Engineer: The target is Prefoldin subunit 5: MAQSINITELNLPQLEMLKNQLDQEVEFLSTSIAQLKVVQTKYVEAKDCLNVLNKSNEGKELLVPLTSSMYVPGKLHDVEHVLIDVGTGYYVEKTAEDAKDFFKRKIDFLTKQMEKIQPALQEKHAMKQAVMEMMGQKIQQLTALGAAQATAKA

The starting minibinder is: PHDADRPLRLVQLADGRVRVELGPGWVVVDEEQRPDRLRLTIRRRDRPEPRVTVIFEVDADGRVPMIIVV

Analyst: Every structure and binding outcome discussed here is computed rather than measured.

Engineer: Do the binder swaps A4P/Q33P/D36N damage binding to the target?

Analyst: They don't; predicted binding improves greatly, and this becomes the reference. Binder D36 only grazes target L66, whereas N36 forms a backbone hydrogen bond with target P65. Binder position 33 gives up its packing on target T67, and position 4 has no steady contact either way. The loop may settle into a better shape, but no single swap can take the credit.

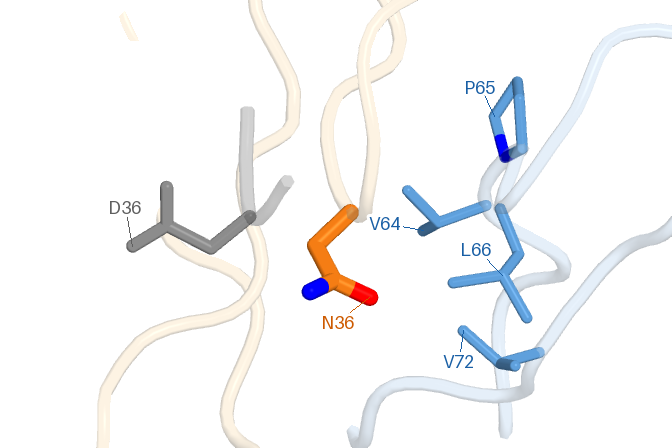
Binder swap D36N, with the old side chain gray, the new one orange, and target V64, P65, L66 and V72 blue. Dashes in these pictures mark polar contacts in a single prediction; the text follows the consensus of the predictions, so the two can differ.

Engineer: How does L10V/R34E/M66I alter the way the binder recognises the target?

Analyst: Predicted recognition worsens sharply, with no reliable placement of the binder. In the reference, binder M66 lies against target C49, V52, L53 and V82, and binder L10 against target V52 and N57. Shorter, beta-branched replacements may not reach these surfaces, though the charge reversal could also matter.

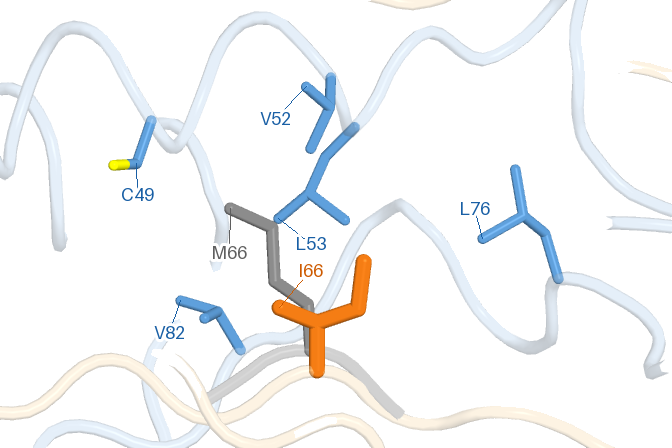
Binder swap M66I beside target C49, V52, L53 and V82.

Engineer: Does the V18A/N36S/R37Q variant still hold onto the target as well as before?

Analyst: No, it is predicted to hold on far less well, and its position is uncertain. Binder V18 normally rests on target K60 and L62 while its backbone pairs with target E61 and L63. Alanine offers less surface and favors strands less, and N36S may disturb the bond to target P65.

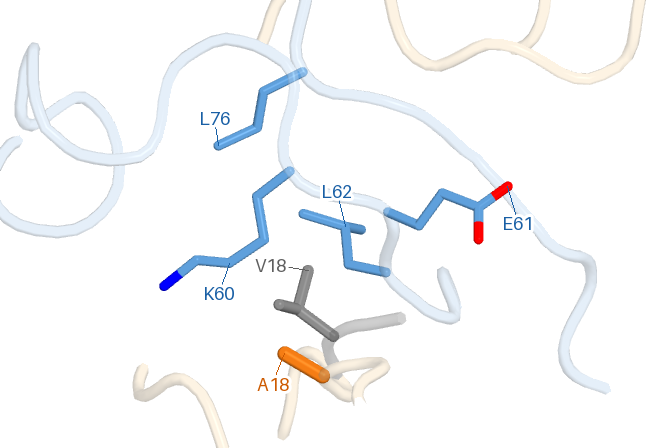
Binder swap V18A beside target K60, E61 and L62.

Engineer: Should R44Q be considered a downgrade from the reference?

Analyst: Yes, a large predicted downgrade. Both arginine and glutamine only brush target E45, yet contacts elsewhere disappear, including the bond from binder N36 to target P65. Losing positive charge near a glutamate may contribute, but the local contacts don't explain so large a drop.

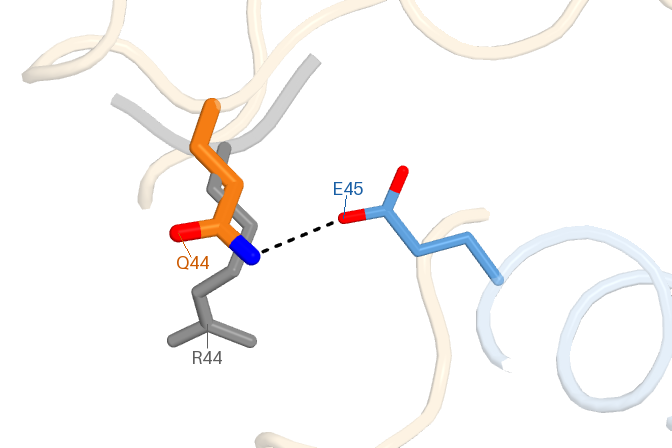
Binder swap R44Q near target E45.

Engineer: How would R6H/L8V/V52A change the interaction with the target?

Analyst: It would be expected to weaken it severely, leaving no dependable bound arrangement. In the reference, all these positions meet a target helix: binder R6 at target N51, binder L8 at target C49, and binder V52 at target E45 and A46. Shortening them together plausibly loosens that packing.

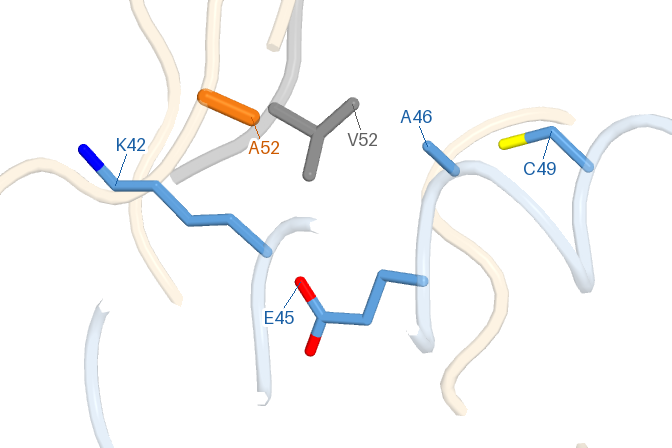
Binder swap V52A beside target K42, E45, A46 and C49.

Engineer: Could R17Y/R47H/I68Y give the binder a tighter hold?

Analyst: No, the modelled hold is far looser, with no clear docking position. Binder I68 fits against target L50, V82 and F103 and pairs its backbone with target L83 and D85. Tyrosine may be too bulky and polar there. R17Y also removes a positive charge beside target E61, so the cause is unresolved.

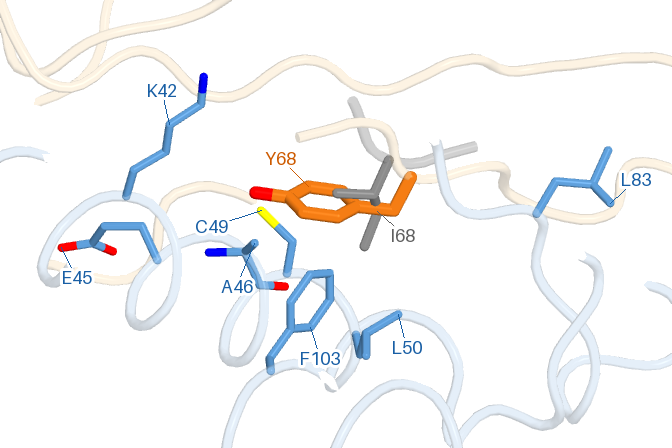
Binder swap I68Y beside target A46, L50, L83 and F103.

Engineer: Assess whether V20A/L38A/V54I damages binding.

Analyst: It does; predicted binding suffers badly, and no trustworthy complex emerges. Binder V20, L38 and V54 ordinarily cover target L62, P65 and C49, respectively. The alanines probably strip away hydrophobic packing, while isoleucine may crowd its site.

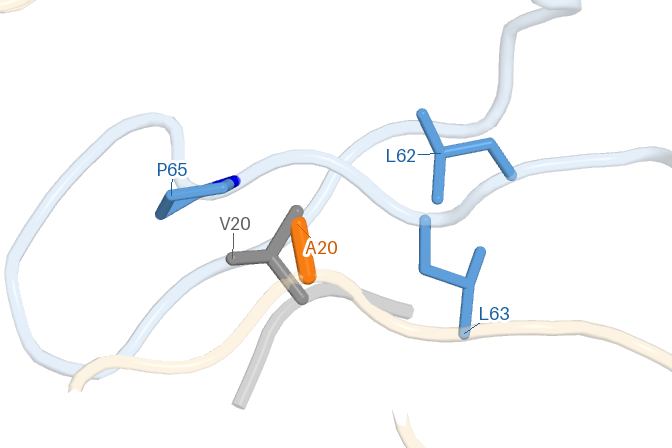
Binder swap V20A beside target L62, L63 and P65.

Engineer: How does R34P/V58L/I68L alter recognition?

Analyst: Computed recognition is much worse, and the binder cannot be placed with confidence. Leucine keeps binder position 68 hydrophobic but changes its branching against target L50 and V82. Binder V58, which touches target V64, grows larger, and proline constrains the backbone at binder position 34. Any of these could spoil the fit.

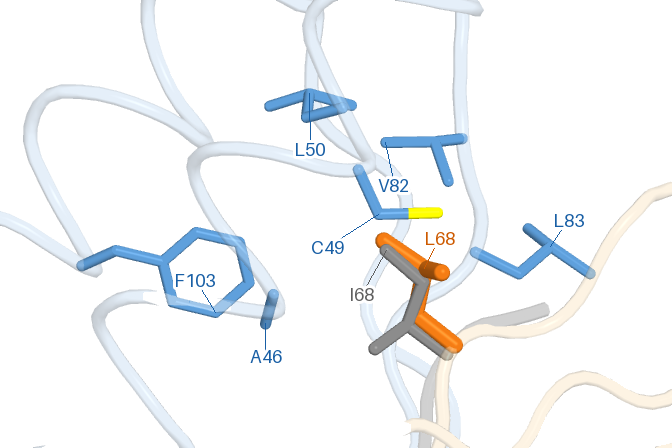
Binder swap I68L beside target L50, V82 and F103.

Engineer: Does V20L/R37F/I67Y hold on as well as the reference?

Analyst: No, its predicted hold is much weaker. Binder Y67 keeps the isoleucine's contacts with target L83 and Y91, but binder L20 only skims target L62, where valine sits snugly. Binder F37 finds no steady partner, and binder N36 and F56 lose target P65 and L62, respectively. The added bulk may unsettle this side of the interface.

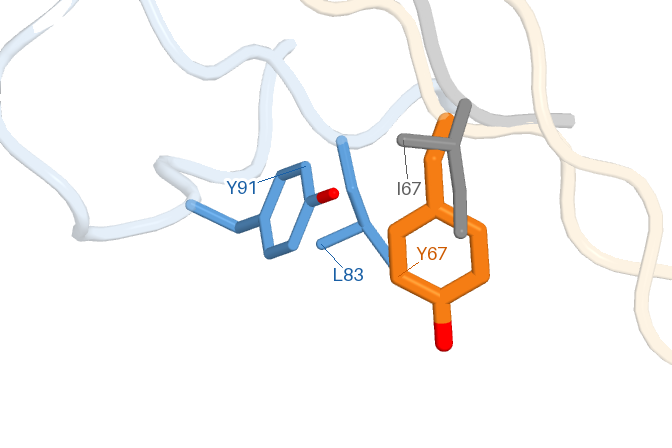
Binder swap I67Y beside target L83 and Y91.

Engineer: Would E49R count as a downgrade?

Analyst: No, it is a predicted upgrade and becomes the reference, alongside the first step's swaps. Either side chain only grazes target V38, but neighboring binder P50 now packs there. Replacing a negative charge with a positive one may suit the region around target E45, although binder R49 itself forms no salt bridge with the target.

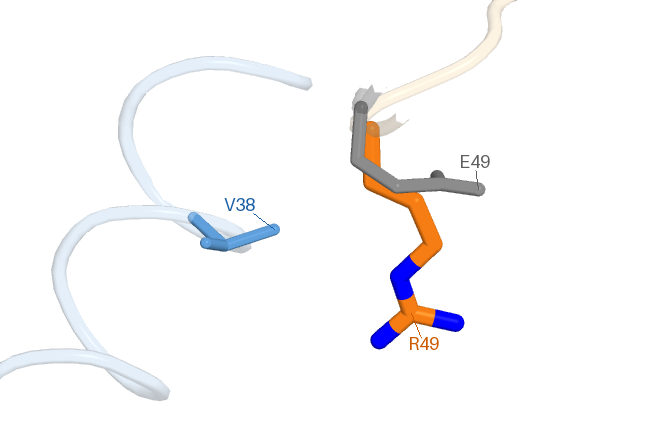
Binder swap E49R near target V38.

Engineer: How would I68W change the interaction?

Analyst: It would weaken it greatly, according to the prediction. Binder W68 keeps the backbone bonds to target L83 and D85 and still touches target L50, but trades target V82 for C49. The salt bridge from binder R47 to target E45 goes, as does binder N36's bond to target P65. The large ring probably shifts how the binder sits.

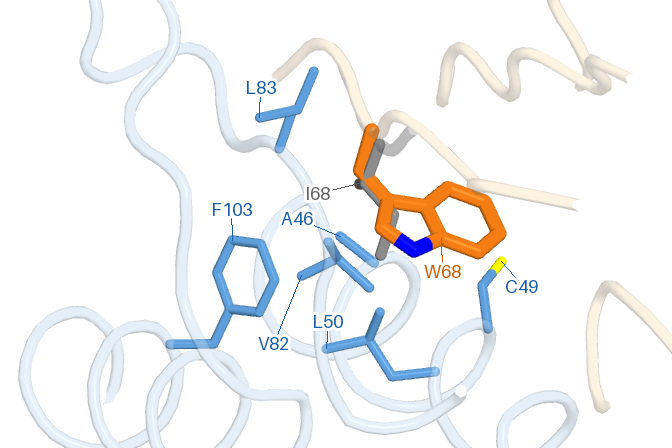
Binder swap I68W beside target C49, L50, V82 and L83.

Engineer: Could N36G/R49E/V69P tighten the hold?

Analyst: No, the expected hold is far looser, with no credible binding geometry. Binder V69 lies against target D85, in a strand that pairs with the target's backbone. Proline lacks an amide hydrogen and could distort that strand. Glycine may also slacken the loop at target P65, and R49E undoes an earlier gain.

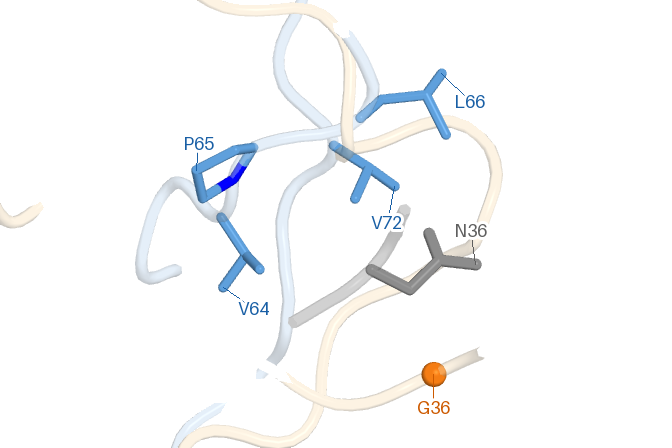
Binder swap N36G, laid onto the earlier design's pose, beside target V64, P65 and L66.

Engineer: Does Q12M/I42M/M66Q damage binding?

Analyst: It does; predicted binding falls steeply, and the binder's placement becomes unreliable. Binder Q12 and I42 hardly reach the target, while binder M66 occupies the patch around target L53 and V82. A polar amide on that greasy surface is a likely problem, though this step doesn't isolate it.

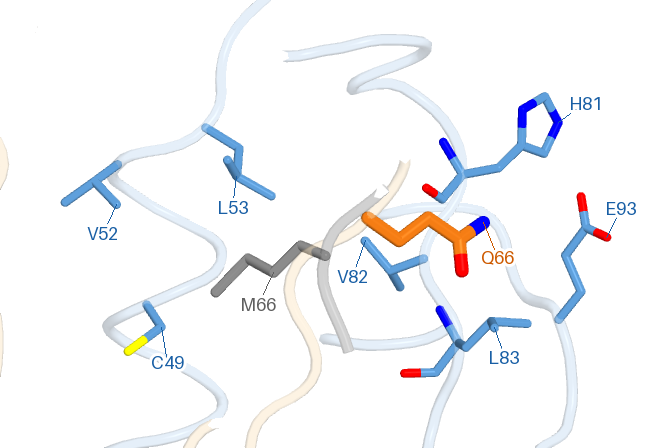
Binder swap M66Q beside target C49, V52, L53 and V82.

Engineer: What does D5N do to recognition of the target?

Analyst: Predicted recognition is essentially unchanged, so the reference keeps D5. Aspartate and asparagine both make only glancing contact with target D48, which suggests that the charge at this loop position matters little.

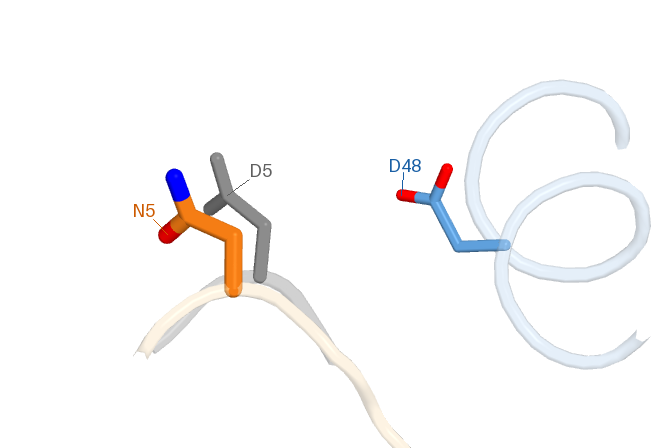
Binder swap D5N near target D48.

Engineer: Does Q12V/R47K/V70K still hold on as well?

Analyst: No, it is modelled to hold far less well, without a convincing bound position. Binder V70 nestles among target K42, Y43, A46 and F103. Lysine would bring charge into a largely nonpolar site beside another lysine. R47K keeps its charge but might also alter the salt bridge to target E45.

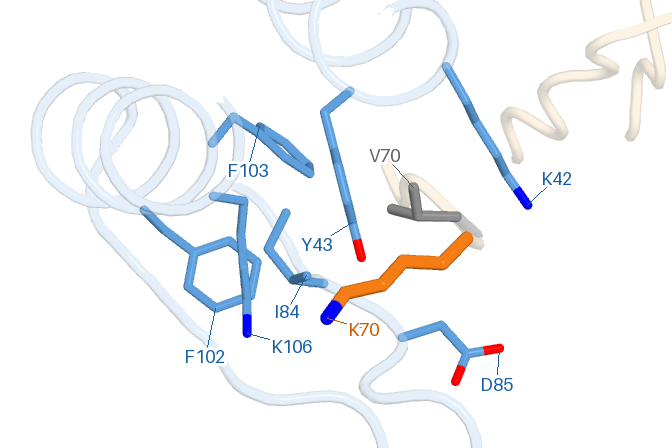
Binder swap V70K beside target K42, Y43, D85 and F103.

Engineer: Is M66I alone a downgrade from the reference?

Analyst: Yes, a large one in the prediction. Binder I66 retains target L53 and the backbone bond to target L83, but loses target C49, V52 and V82. Binder N36's bond to target P65 also goes. Methionine's long, flexible chain seems to reach where isoleucine cannot, which could account for the second step's result too.

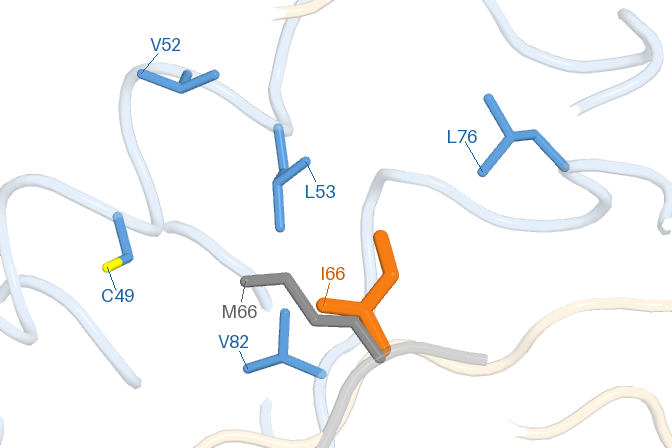
Binder swap M66I beside target C49, V52, L53, L76 and V82.

Engineer: How would R9G/R47H/F56L change the interaction?

Analyst: The computed interaction would be far weaker, with no well-defined complex. Histidine is shorter than arginine and mostly neutral, so it probably cannot replace binder R47's salt bridge to target E45. Leucine may cover target L62 less well than binder F56 does, and glycine may destabilize the binder's first strand.

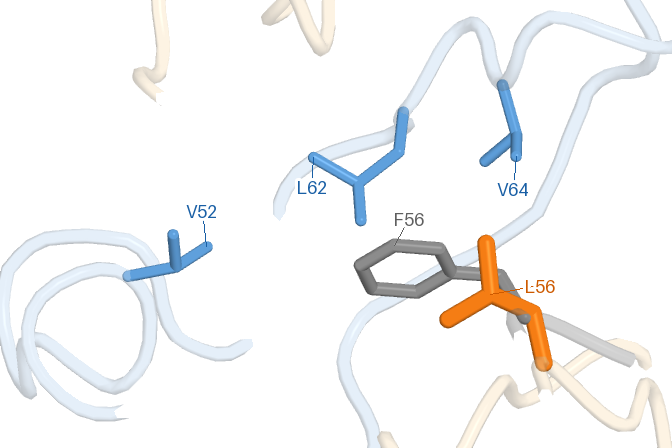
Binder swap F56L beside target V52, L62 and V64.

Engineer: Could P7K/V20F/R63T give a tighter hold?

Analyst: No, the predicted hold is much looser, and where the binder sits is unclear. In the reference, binder P7 meets target D48 and C49, binder V20 meets target L62, and binder R63 meets target H77. Phenylalanine may overfill the valine's space, while losing proline's rigidity or arginine's reach could also cost.

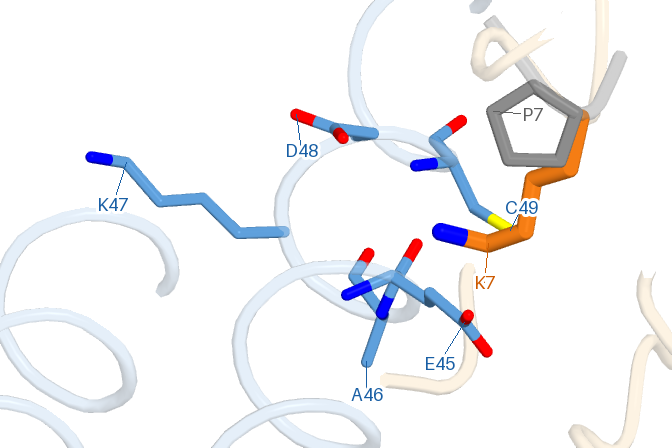
Binder swap P7K beside target E45, D48 and C49.

Engineer: Which design comes out best overall?

Analyst: The one carrying A4P/Q33P/D36N/E49R, with a confident interface and far better predicted binding than the start: PHDPDRPLRLVQLADGRVRVELGPGWVVVDEEPRPNRLRLTIRRRDRPRPRVTVIFEVDADGRVPMIIVV

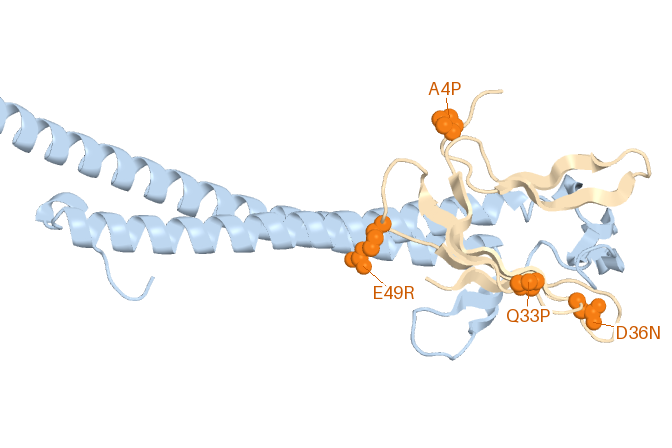
The whole final complex, with the target pale blue, the binder pale orange, and the side chains that differ from the start as orange spheres.

Engineer: What does this target want from a binder?

Analyst: The predictions favor backbone pairing backed by closely fitted hydrophobic side chains. Binder M66, I68 and V70 pair with the target strand at L83 and D85 and cover the nonpolar surface beside it. Single swaps support flexible methionine over isoleucine at 66, and compact isoleucine over tryptophan at 68. Binder V18 pairs with target E61 and L63, binder V64 pairs with target K75, and binder V20 and F56 cover target L62. Valine appears to suit binder positions 18, 20 and 70, though that evidence comes from combined swaps.

The predictions also favor arginine at binder positions 44, 47 and 49, near the target helix bearing E45, and a loop that lets binder N36 bond to target P65. That bond is missing from every losing variant that can still be placed. They disfavor resizing the fitted hydrophobic residues and, more tentatively, putting polar groups or proline into the binder's last strand and tip.